# Fitting a helical minibinder to a restriction endonuclease S subunit

How can a small helical protein cover a surface where aromatic and aliphatic side chains lie among charged and polar groups? It has to bury the greasy parts without stranding groups that need water or a hydrogen-bond partner. That is the problem posed by this site on restriction endonuclease subunit S from Methanobrevibacter.

Target sequence: KLRFSGFTDEWNEVTLNDVATFSKGKGISKNDISNYGIECVRYGELYTKYNEMIYNIESKTDLNKNELKLSEKNDILMPCSGETAIDLATASCIQKDQVAIGGDITVIKTNQYAPFITYYLNQKKTEIAKYAQGVSIVHLYPKDFKVMNIRIPSINEQKMNYWTS

Starting binder, 84 residues: EEEEEEEEEEELLEELYESLERLIEAYEEAKDKDEEEYEEYREQLQHLYIKFSAKYIANGDNLSEEAREKMREIIRLAKEALEQ

A model of the two together, with the target as the first chain:
Amino acid sequence: KLRFSGFTDEWNEVTLNDVATFSKGKGISKNDISNYGIECVRYGELYTKYNEMIYNIESKTDLNKNELKLSEKNDILMPCSGETAIDLATASCIQKDQVAIGGDITVIKTNQYAPFITYYLNQKKTEIAKYAQGVSIVHLYPKDFKVMNIRIPSINEQKMNYWTS
Amino acid sequence: EEEEEEEEEEELLEELYESLERLIEAYEEAKDKDEEEYEEYREQLQHLYIKFSAKYIANGDNLSEEAREKMREIIRLAKEALEQ
């Protein structure tokens, strides 16, 4: 039996686009990395330094804040270009505001519980990778994968929170 | 090869189940004794609940019945521990 305590079998099937919006970071090269300045994330760090949840930021940039795309807590970050499709099919949920998000990073904002969506996307790596394009340099564009069907339970079940009723 | 993949997945789930039991024991032992450890273990349990719930909803149809049952048990145990 697939039904179990705390979950119903009545999950909603929607597209990612139905529950999220998409934007992109702004360029931060390796030469822009500094020992001080604004905390930042570069696309390569998403699949080398971070996991599903990002609490502490390892890199900083001394670029001007007005030139940068800044995070909001619960933004979901995915790399947009790279050498392999599997590296691109990696999502991380940032838990900190005002972090500079580098280029070649898709920023996903959702009206659902972002940590749940992040773990869900990481369970769909093979499916997401099928949306990747390119031969020598692989790209993963939100216009392509945002139509992917997902299944979501209620927000309470996403959070495991019985007290929000 | 498919049979070998199923055995590897079931073994991984068994290891995760055992790790969950140890985490629940540590979580319950920290209750009323060490507030910092209690909150840290609680956060870990919540992340496990979310991770396995997402995995089950996203890919449950691709799992053997034994793997699905083990996943349901993992989710149930985490949920029950968090409710206490």

All structures and binding effects here are computed, not measured. The binder meets the target with its second and third helices. Each step alters the best design so far and is judged against it.

## Step 1

How would you rate E43I/Y49W as a change to binding? Most likely harmful, by prediction. On the second helix, the binder's Y49 hydrogen-bonds to the backbone of target E157. Tryptophan lies against target F7, M160 and W163 but gives up that bond, while I43 only grazes target Y55. Extra nonpolar contact may not repay the lost bond.

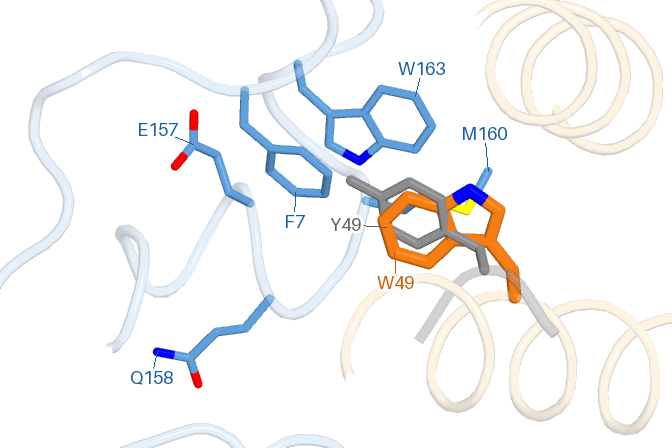
Y49W near target F7, E157, M160 and W163, with the old side chain gray, the new one orange and target residues blue. Dashes in these pictures mark polar contacts in a single prediction; the discussion ignores those that don't recur across predictions.

## Step 2

Does I57H/D61Q make a better binder? No, a far worse one is predicted. The binder's I57, on the second helix, nestles among target F7, W11, F116, R151 and P153. Histidine keeps only P153, probably being too polar for this pocket. In the following loop, Q61 also trades a salt bridge with target R151 for a hydrogen bond, so the blame may be shared.

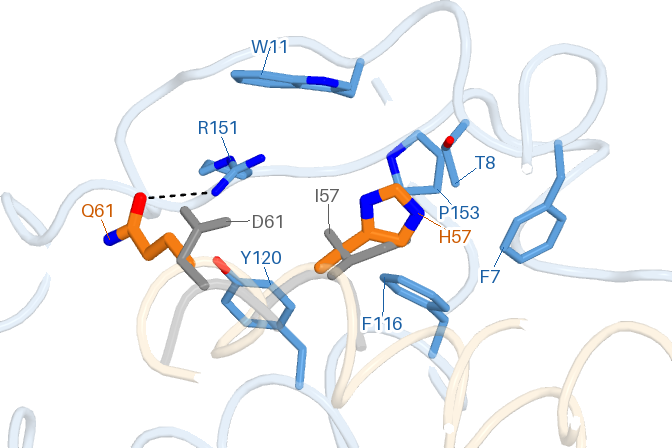
I57H/D61Q near target F7, W11, F116, R151 and P153.

## Step 3

Would you expect E43R/D61P to help engage the target? No, it should hinder engagement. R43 reaches target Y55, but proline cannot form the salt bridge with target R151. Several contacts along the second helix also vanish, perhaps because proline constrains the adjoining loop.

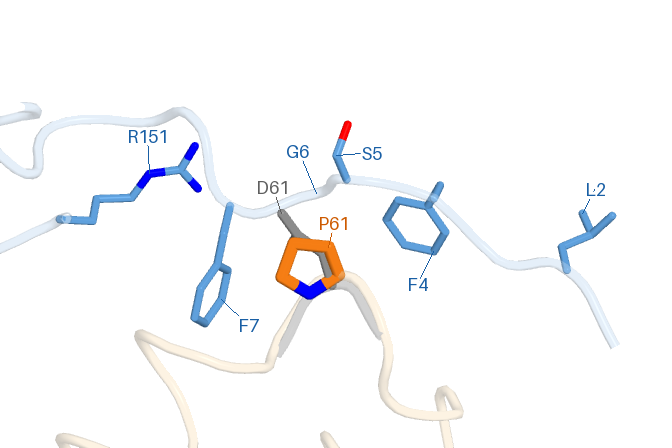
D61P near target F7 and R151.

## Step 4

How does R72K/E83D rate for binding? Most likely neutral, as modelled. Both third-helix changes keep the charge and shorten the side chain. K72 lets go of target F4 and D83 hardly reaches target M160, suggesting that neither original contact is essential.

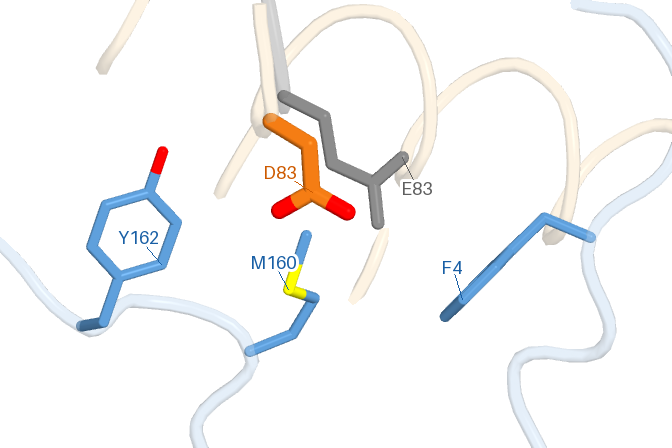
E83D near target M160 and Y162.

## Step 5

Is the binder better with Y49F/I57V? No, it is predicted to be worse. Phenylalanine still touches target M160 but has no hydroxyl for the E157 backbone. Valine stays in the pocket yet loses the backbone hydrogen bond to target R151. Either loss could matter.

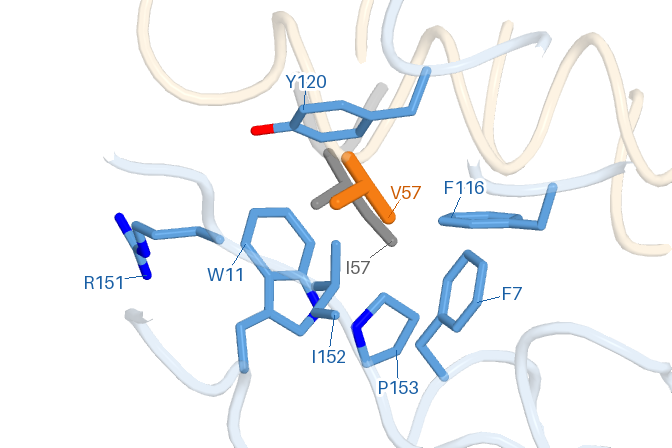
I57V near target F7, W11, F116, Y120, R151 and P153.

## Step 6

Should H47M/R72E help engagement? Yes, it is expected to help, and it becomes the best design so far. On the second helix, H47 hydrogen-bonds to target Y55, whereas flexible, nonpolar methionine settles against target M53 and Y119. E72 still touches target F4, and the binder's Q46 gains a hydrogen bond to the backbone of target K159. Neither change can be credited alone.

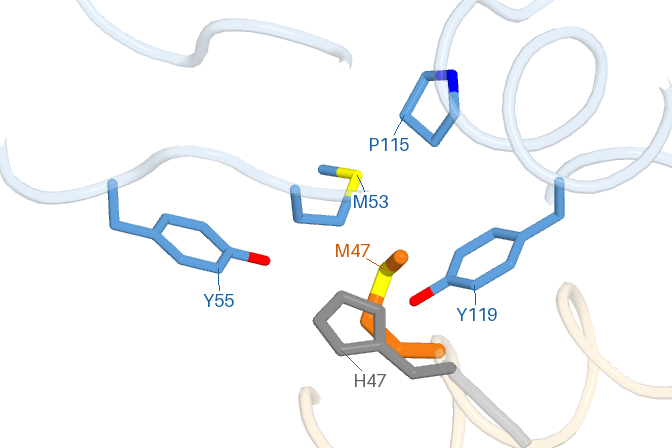
H47M near target M53, Y55 and Y119.

## Step 7

How would you rate A54V/E72D/K79E? Most likely harmful to predicted binding. The binder's A54, on the second helix, sits against target F116, Y119 and Y120. Valine adds Q123, but the pose shifts, perhaps to accommodate its bulk. On the third helix, D72 loses target F4, and E79 leaves target G6 and M160 for F4 and S5.

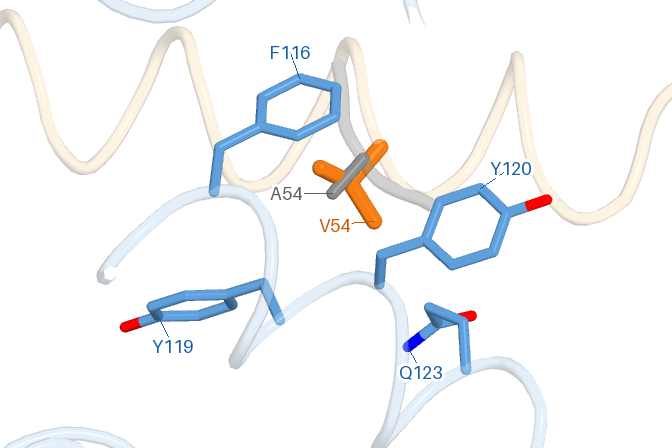
A54V near target F116, Y119, Y120 and Q123.

## Step 8

Does E28K/E83S improve the binder? No, it is predicted to be no different. Position 28, on the first helix, has no lasting target contact with either charge. S83 swaps target M160 for W163, another sign that this end of the binder is tolerant.

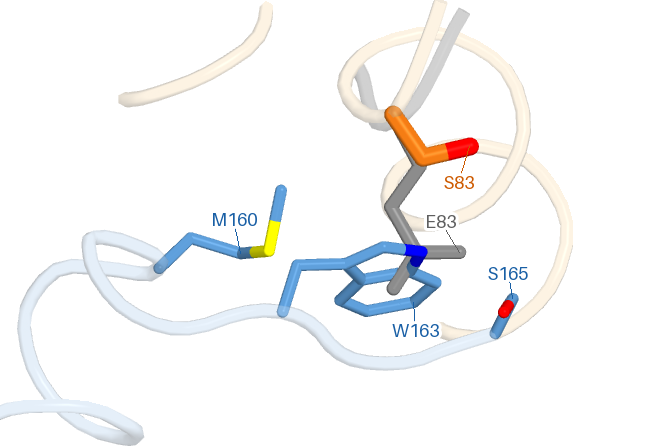
E83S near target M160 and W163.

## Step 9

Would you expect I50V/K55Q to aid engagement? Yes, it should, and both second-helix changes carry forward. The smaller V50 keeps target Y113 and F116 and exchanges K159 for P115. Q55 stays against target Q123, though without lysine's hydrogen bond. The binder's D61 also regains a salt bridge to target R151 that had lapsed. The helix may simply seat better.

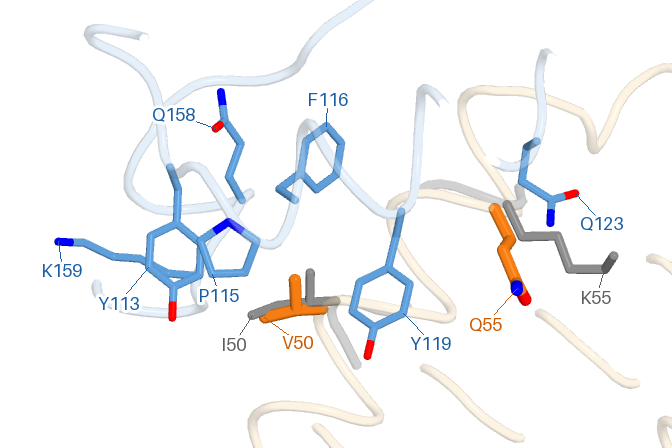
I50V/K55Q near target Y113, P115, F116, Q123 and K159.

## Step 10

How does Q46H/A78I rate? Most likely very harmful, as computed. The binder adopts a different pose, in which H46, on the second helix, loses the bond to the backbone of target K159 and only brushes Q123. Position 78 makes no lasting target contact before or after. A bulkier residue there might disturb the binder's own packing, but the contacts do not settle the cause.

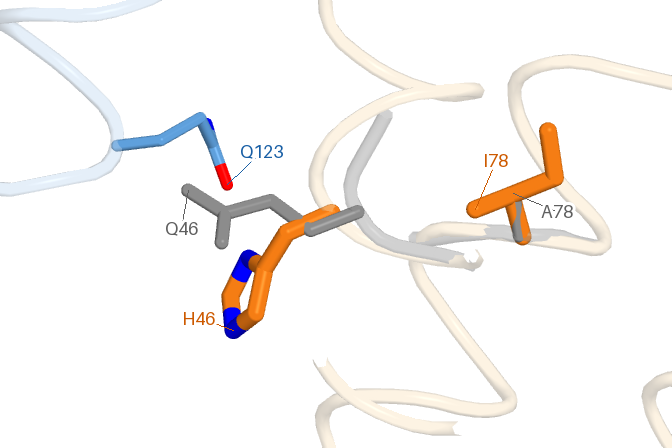
Q46H/A78I near target Q123, with the old binder laid onto the new pose.

## Step 11

Does Y49K/A58N make a better binder? No, the prediction is far worse, and no reliable pose emerges. Lysine removes the ring that meets target K159 and M160, along with its bond to E157. Asparagine adds polar bulk at the end of the second helix, where A58 fits against target Y120 and Q123. Either could be responsible.

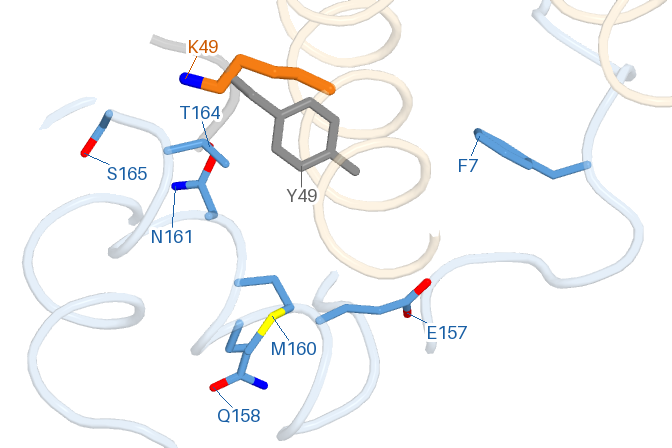
Y49K near target F7, E157 and M160.

## Step 12

Should D34N/I57M/K70L help engagement? No, predicted engagement seems unaffected. Binder positions 34 and 70 stay clear of the target. M57 preserves isoleucine's pocket contacts and backbone bond to target R151, and adds Y120 and I152. The pocket appears to accept another sizeable nonpolar chain.

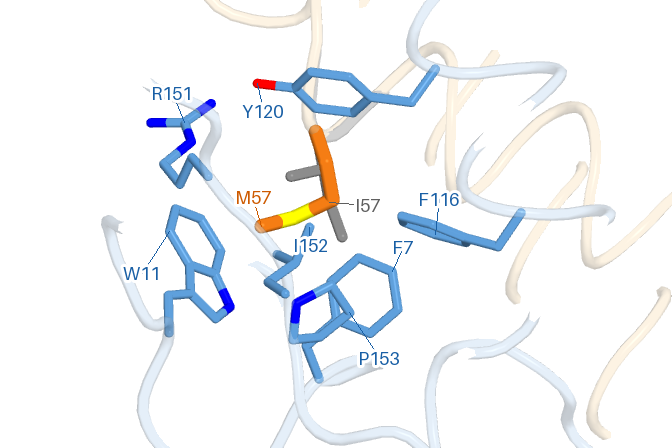
I57M near target F7, W11, F116, Y120, R151 and I152.

## Step 13

How would you rate A58N/I75V? Most likely very harmful to modelled binding. N58 hydrogen-bonds to target K124 and the Q123 backbone, and V75, on the third helix, retains target F4, so the contacts offer little explanation. Both variants carrying A58N fare badly, hinting that asparagine costs more to bury here than its bonds return.

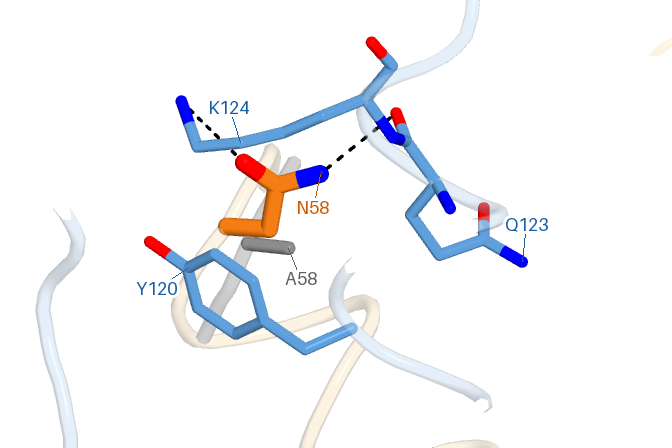
A58N near target Y120, Q123 and K124.

## Step 14

Is the binder better with Y49H/I57V/E72Y? No, it is predicted to be about the same, though in a different pose. H49 now hydrogen-bonds to target Q123, V57 moves to target M53 and Y119, and Y72 loses target F4. This tie says little about what the original pose tolerates, and the changes are not kept.

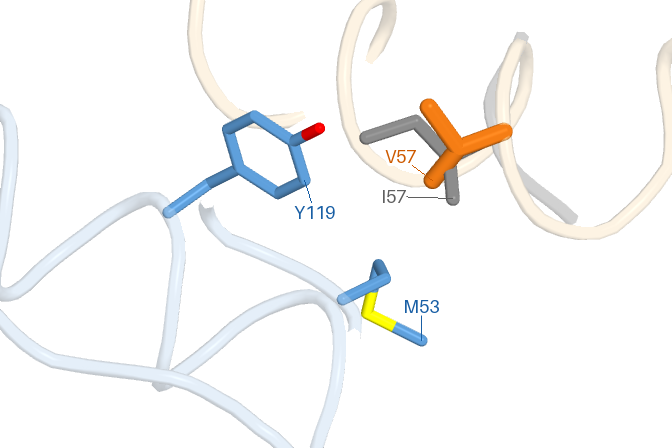
I57V near target M53 and Y119, with the old binder laid onto the new pose.

## Step 15

Would you expect L16V/Q46H/N59L to help engagement? Yes, it should help, and all three are kept. H46 retains the bond to the backbone of target K159 and lays its ring against Y113. L59 rests on target Q123, which asparagine only skimmed, while V16 makes no lasting target contact. Histidine at 46 is therefore tolerated, pointing to A78I or the surrounding sequence in step 10.

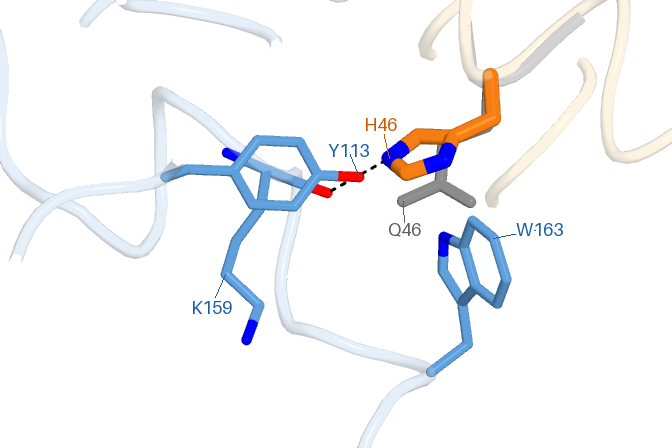
Q46H near target Y113 and K159.

## What this target wants

The best design overall combines steps 6, 9 and 15. It is predicted to bind far better than the start, with a confidently modelled interface.

Final sequence: EEEEEEEEEEELLEEVYESLERLIEAYEEAKDKDEEEYEEYREQLHMLYVKFSAQYIALGDNLSEEAREKMEEIIRLAKEALEQ

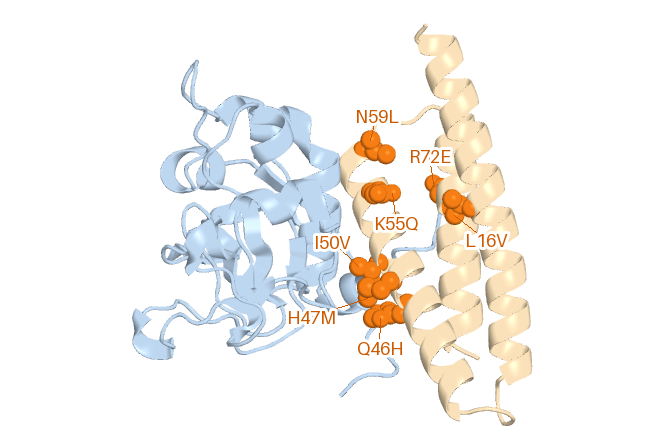
The final complex, with the target pale blue, the binder pale orange and side chains that differ from the start as orange spheres.

Because changes came in groups, single-position preferences are inferences. The predictions favor an interface carried by the binder's second helix. Position 57 wants isoleucine or methionine among target F7, W11 and F116, with the binder's Y56 alongside. Alanine suits 54 and 58, against target Y120. Tyrosine at 49 both covers target M160 and bonds to the E157 backbone.

Around this core, the favored design has H46, M47 and V50 against target Y113, and uncharged Q55 and L59 against target Q123. On the third helix, E72 and I75 cover target F4 and K79 bonds to the G6 backbone, while position 83 is forgiving.

The predictions argue against histidine at 57, asparagine at 58 and replacing Y49, and more tentatively against added bulk at 54 or 78 and replacing D61.